# A helical minibinder on the strands of a 3-hydroxyacyl-CoA dehydrogenase

The target is a 3-hydroxyacyl-CoA dehydrogenase from Cryobacterium, and the sequence used here may represent a single domain of it. The binding site is formed mainly by β-strands, on which valines and leucines lie among polar and charged residues. Part of a helix and the C-terminal residue complete the surface.

Target sequence: MTSPGFSAPRLRDDRGEQRPDGPGTAPQAIVPALPLEAERFLRSLALSAVEIIAGARNLEQIARWVTDDVYAHLRVRVSIAARARAVTGTVAHRPMLWIEHVTLSPTATGGFDAVILVHDKRRPHVVSLRVEGATRHLRGTVLVVL

Starting design, a 64-residue minibinder: MKRFEDMTDSEKVDFGVEIARKVLAAVAANGYGATPRVWRENLVTPEDIREVYDIIAEQSRRRQ

This is the structural model for those sequences.
């Protein structure tokens, strides 16, 4: 008869590690924003940006809707505008604004670019913007007030 | 190449839209310091851009 004492193969897995690959962890689908949703976001952001630079709206109100780079850029613009008002003795007023023109274009990355003409009684303001993100999670990634 | 002051109102509008798109693209790619380069490369002033958008606003008002 054969079968000398051949030791069983080493080991069972007794590292205490249970199955790490359970089901039900599939990633959630990414839902892109519709052009209408993006336009509403961009219109609101454009109006807010003009009001913020005019000193009539707090920059922090849009902090969650823009990137840190946009926020830092706007903070500089607000500081410059406030100093200009102080030099001329002008008091900040809430401007009466309306939008006369919107150009909306999709980007290659699923976002949208816009050029928005914001009218003030005194002068127009041109705002160039980019929005990125999924539906209900939009964020302004470029914002330039010309 | 046609100079800005020699453009028709329609040509000025098209030019201004193109400049606004270039600024957007330059800032997206290179940051907010890129805007003066766009002005230099296109021989345009901020005042020219403001004139363009005044034309747009006036045309929109007259149509409505």

Helix 1 of the binder lies against the strands, where its A20 touches target V115 and makes a backbone hydrogen bond to target S128. Helix 2 brings Y32 against target H73, L143 and V144, while helix 3 places Y53 on target V126.

Each round mutates the template, meaning the best design so far, and is judged against it. All structures and effects are computed rather than measured, with each outcome resting on how a structure prediction rates the interface.

## Helix 3 near target R123

Round 1 makes the mutation R50E. In the starting design, binder R50 sits on helix 3 close to target R123, so that two positive charges are neighbors. Predicted binding is greatly improved. E50 has no stable partner on the target in this model, but contacts appear elsewhere: binder R21 with target V115, binder V23 with target L146, and binder I56 with target P124. The likely benefit is relief of charge repulsion, which may let the whole binder settle more closely. R50E is carried forward.

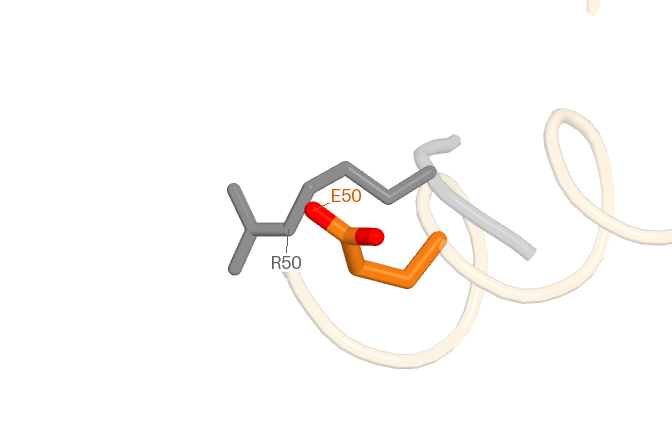
R50E with the old binder laid onto the new pose, the old side chain in gray and the new in orange; target residues are blue in close-ups, but none is near enough to appear here. Here and below, any dashes link polar atoms that lie close in one sampled model; the text follows the consensus of the predictions, so the two can differ.

## Helix 1 around target V142

Round 2 tests V27A, shortening a helix 1 valine that rests on target V142 and V144. The variant ranks far lower. The prediction cannot place the binder reliably, so there are no new contacts to interpret. Alanine lacks two of valine's methyl groups and probably leaves this hydrophobic patch poorly covered.

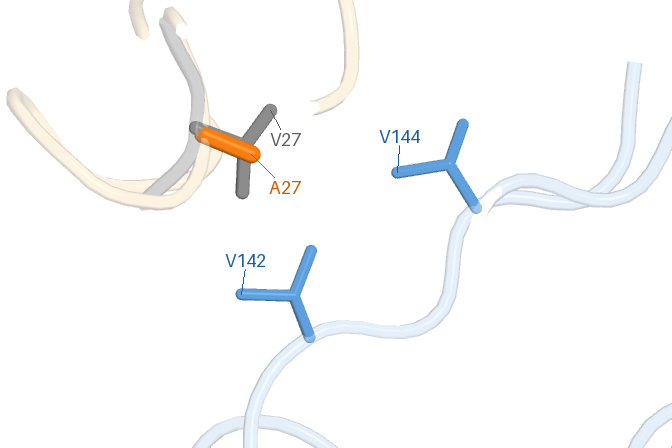
Binder mutation V27A beside target V142 and V144.

In round 3, L24Q replaces a leucine one helical turn away, which lies against target D113, S128, L129, R130 and V142. Computed binding goes down sharply, and again no dependable arrangement of the complex emerges. Although several of these neighbors are polar, leucine may be fitting against their nonpolar portions. A glutamine amide would have to shed water there, perhaps without finding hydrogen bonds in return.

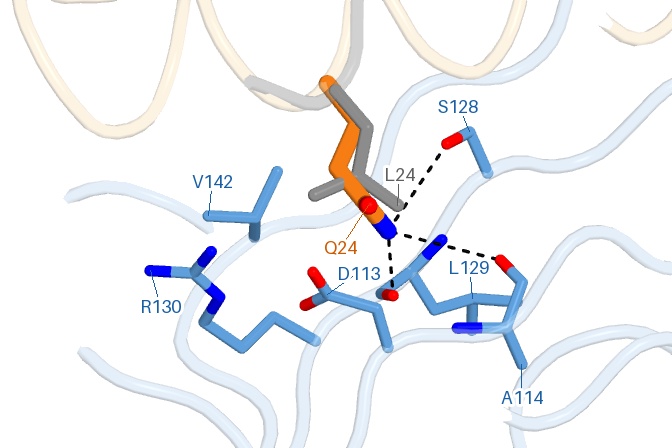
Binder mutation L24Q among target D113, A114, S128, L129, R130 and V142.

## Helix 3 near target E100

Round 4 introduces R63D near the binder's C-terminus, where the template's arginine forms a salt bridge with target E100. The mutation is strongly disfavored by the calculation. D63 now holds a negative charge close to that glutamate, and turning attraction into repulsion is the likely cause. The disturbance reaches helix 1, where R21, V23 and L24 lose their respective contacts with target V115, L146 and V142, although Y53 on helix 3 gains one with target L146.

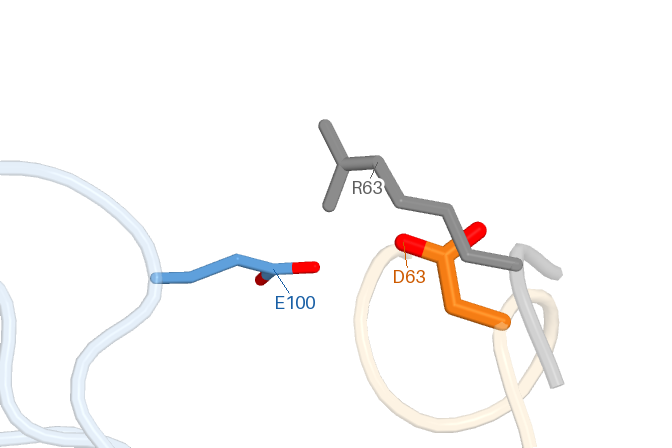
Binder mutation R63D and target E100.

## Helices 1 and 3 along the strands

The mutation in round 5 is A28Q, at a helix 1 alanine that only grazes target R130 and V142. Predicted binding is greatly reduced, and the binder's position on the target becomes uncertain. One plausible reading is that there is room here for a methyl group but not for a longer polar side chain. A residue that makes little contact is not necessarily free to vary.

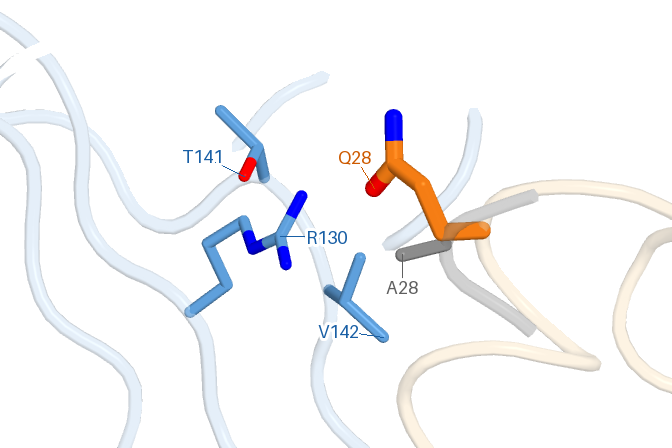
Binder mutation A28Q near target R130, T141 and V142.

Round 6 exchanges one isomer for another with I56L. The isoleucine, on helix 3, sits against target L117 and P124. This design ranks far below the template. L56 touches the same target residues, and the only contact lost is between binder V23 and target L146, so the contacts do not explain the size of the drop. The β-branched shape of isoleucine may simply fit better. The template still carries R50E alone.

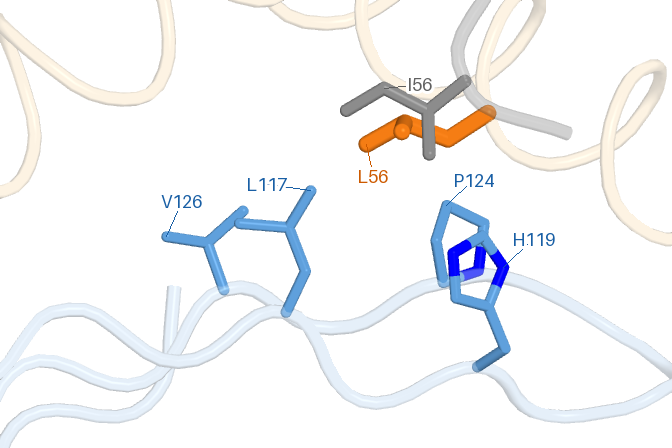
Binder mutation I56L with target L117, H119, P124 and V126.

## Helix 1 from the target's C-terminus to V115

Round 7 makes V23F, enlarging a binder valine that contacts target V144 and L146. Computed binding goes up. F23 keeps both partners, and its broad ring probably covers them more fully.

The rest of the interface adjusts as well. Binder Y32 gains target V70 and loses V144, binder E50 forms a salt bridge with target R123, and binder Y53 makes a hydrogen bond to the backbone of target V126. Binder V17 and L24 draw away from target V115 and V142, respectively. Some of the benefit may therefore come from a shift in how the binder sits. V23F joins R50E in the template.

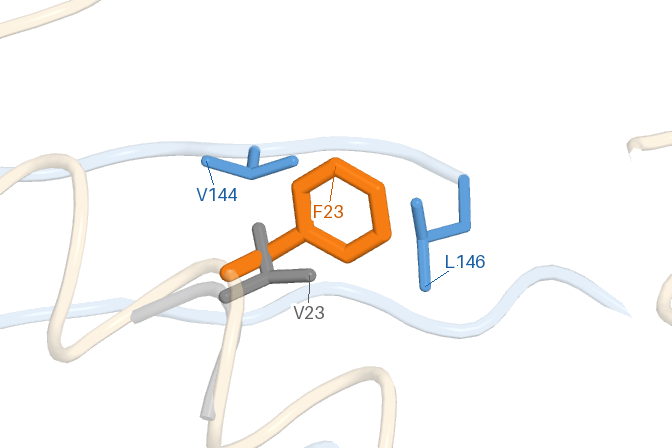
Binder mutation V23F beside target V144 and L146.

Round 8 combines V17F+F23N. In the template, binder V17 has no consistent target contact, while F23 covers target V144 and L146. The pair is disfavored by the calculation. F17 reaches target H101, V115 and L117, but N23 only brushes the residues that the ring covered. Among other shifts, the hydrogen bond from binder A20 to target S128 and the salt bridge from binder E50 to target R123 disappear. A loss at position 23 could be outweighing a gain at 17, though this round alone cannot separate them.

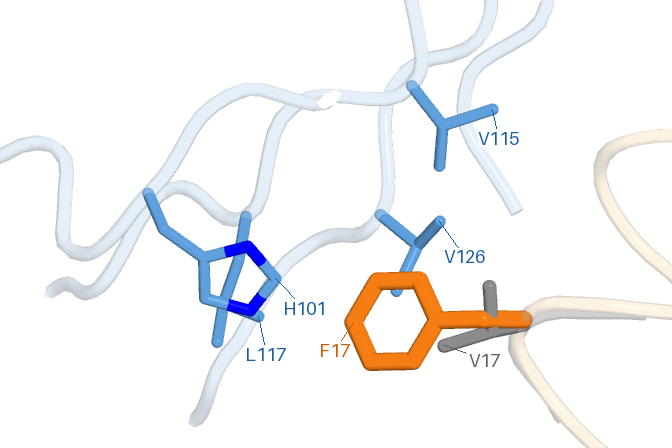
Binder mutation V17F with target H101, V115, L117 and V126.

Round 9 applies F23N by itself, taking the same ring off target V144 and L146. Predicted binding is greatly reduced. N23 again makes only glancing contact, and the interactions that binder Y32, E50 and Y53 gained in round 7 are lost. Phenylalanine thus outranks both valine and asparagine, consistent with a patch that rewards a large nonpolar surface. Because the drop is larger than in round 8, F17 appears to help, at least alongside N23. Neither variant is kept.

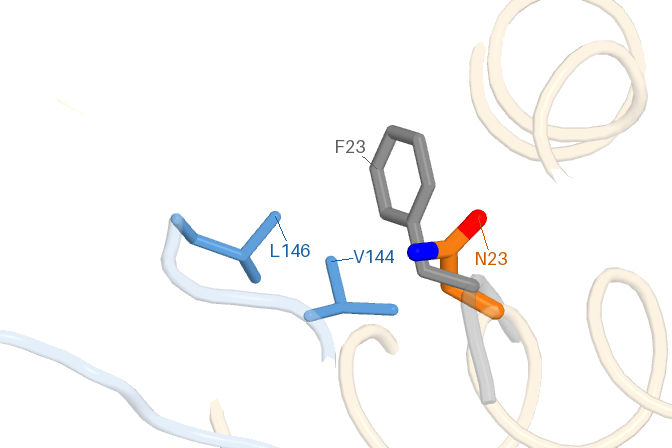
Binder mutation F23N beside target V144 and L146.

## Helix 1 around target D113 and S128

Round 10 pairs a larger side chain with a smaller one in L24F+V27A. Binder L24 contacts target D113, S128 and L129, and binder V27 contacts target V142 and V144. The combination ranks far lower, with no trustworthy placement of the binder. V27A was already very costly in round 2 and could account for this result. The effect of F24 itself remains unknown, except that it does not make up for the shortened neighbor.

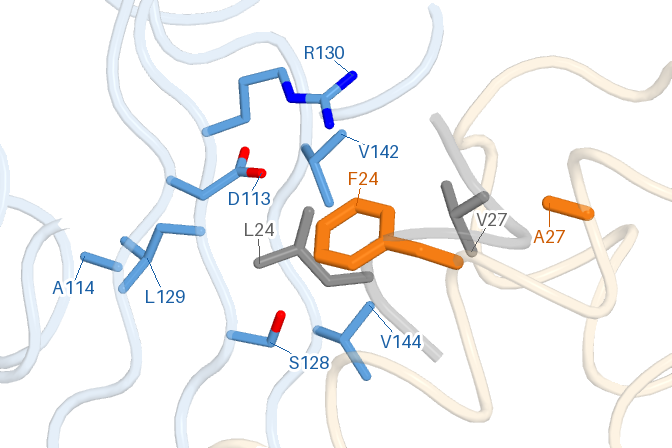
Binder mutations L24F+V27A with target D113, S128, L129, V142, V144 and nearby residues.

Round 11 introduces V17F+R21W at binder positions one turn apart. V17 lacks a steady partner, and R21 only skims target V115 and S128. Predicted binding is improved. F17 now lies on target V115, L117 and V126, while W21 spreads over target T103, S105, D113, A114 and V115.

The phenylalanine finds a cluster of aliphatic groups, and the flat indole of tryptophan seems well suited to a surface of short side chains. Rounds 8 and 9 suggest a contribution from F17, but R21W is not tested alone, so the gain belongs to the pair. Both mutations enter the template.

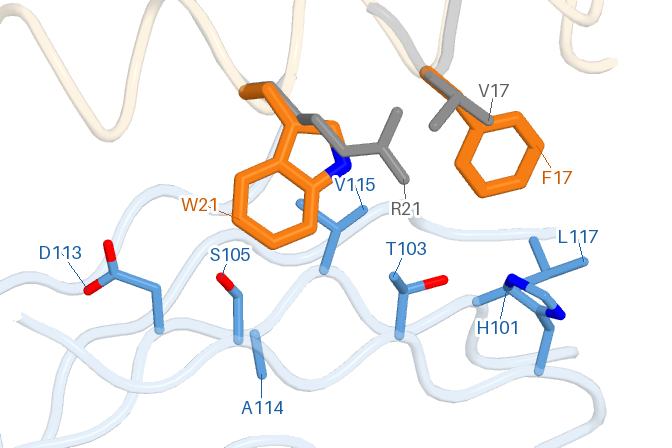
Binder mutations V17F+R21W over target H101, T103, S105, D113, A114, V115 and L117.

In round 12, L24K puts a positive charge where the binder's leucine meets target D113, S128 and L129. Computed binding goes down. K24 stays against D113 and S128 and forms a salt bridge with the aspartate, but it loses L129 and comes close to the positive target R130. Binder W21 also loses touch with target T103.

The ion pair apparently does not repay the nearby repulsion and the loss of leucine's nonpolar fit. Both polar replacements at position 24 rank below leucine, although their different templates prevent a direct comparison of lysine with glutamine.

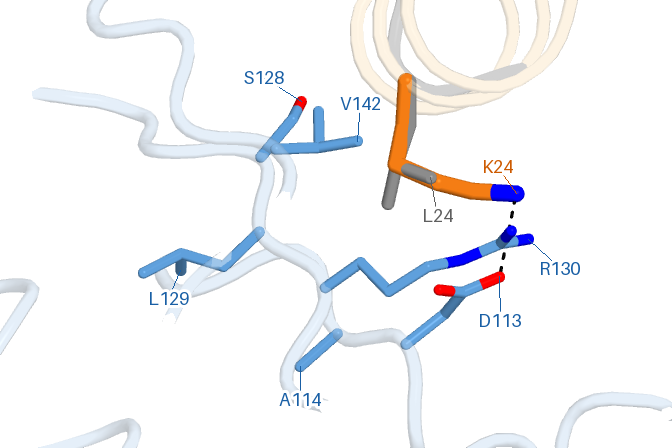
Binder mutation L24K among target D113, A114, S128, L129, R130 and V142.

Round 13 tests W21A+F23V. Binder W21 spans target T103, S105 and D113 through V115, and binder F23 covers target V144 and L146. The calculation strongly disfavors the change. A21 scarcely reaches target V115 and S128, and V23 retains only target V144. Binder L24 and Y32 regain target V142 and V144, respectively, while binder Y53 loses target H125. Lost aromatic surface is the likely cause. Round 7 supports a cost for valine at 23, but the share due to W21A is not isolated.

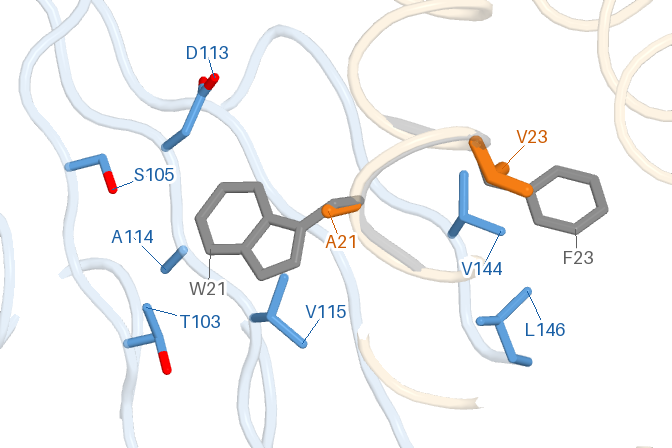
Binder mutations W21A+F23V with target T103, S105, D113, A114, V115, V144 and L146.

## Helix 3 between target R123 and L146

Round 14 makes E50W, replacing the binder glutamate that forms a salt bridge with target R123. Predicted binding is essentially unchanged. W50 rests against the arginine, as aromatic rings often do. Either this contact substitutes for the salt bridge or neither contributes much. The template keeps E50.

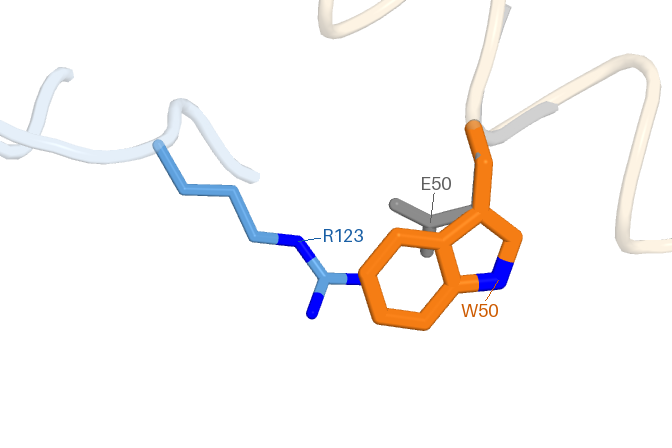
Binder mutation E50W and target R123.

Round 15 puts histidine in place of the same salt-bridging glutamate with E50H. The variant ranks about level with the template and is not adopted. H50, probably mostly neutral, also lies against target R123. With glutamate, tryptophan and histidine performing alike, the large gain in round 1 is best read as the removal of arginine's positive charge.

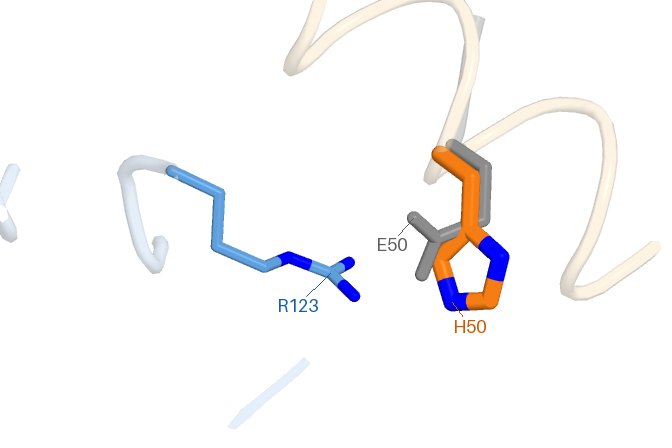
Binder mutation E50H and target R123.

Round 16 introduces I49W at the adjacent binder position, where isoleucine makes only marginal contact with target L146. Computed binding stays about the same. W49 now rests on L146, as does binder W39, and binder V27 gains contact with target V144. These additions bring no clear advantage, perhaps because binder F23 and Y53 already cover the target's terminal leucine. I49 is retained.

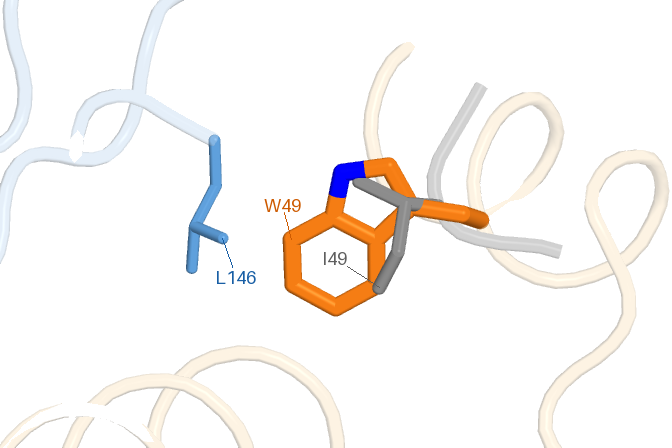
Binder mutation I49W beside target L146.

## The interface as a whole

The best design of the series is that of round 11, which carries V17F+R21W+V23F+R50E. It ranks far higher than the starting design, and its interface is predicted with confidence.

Final sequence: MKRFEDMTDSEKVDFGFEIAWKFLAAVAANGYGATPRVWRENLVTPEDIEEVYDIIAEQSRRRQ

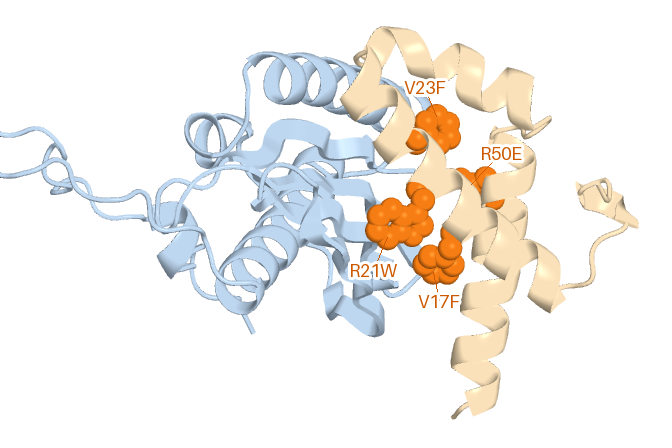
The whole final complex, with the target in pale blue, the binder in pale orange and the side chains that differ from the start as orange spheres.

The predictions favor a binder whose first helix presents a broad nonpolar face to the target's strands. Aromatic residues are favored together at binder positions 17 and 21, around target V115, and phenylalanine at 23 suits target V144 and L146. Beside these rings, the preferred residues are leucine at 24, valine at 27 and a small alanine at 28. Binder A20, Y32 and Y53 add packing and hydrogen bonds involving the backbone in the model, though their importance is untested.

On helix 3, the calculation prefers isoleucine to leucine at 56 and arginine to aspartate at 63, opposite target E100. Position 50 accepts glutamate, tryptophan or histidine, and extra bulk at 49 makes little difference. The predictions argue against like charges near target R123 or E100, polar side chains at binder positions 23 and 24, a shortened residue at 27, glutamine at 28, and removal of the rings at 21 and 23 together.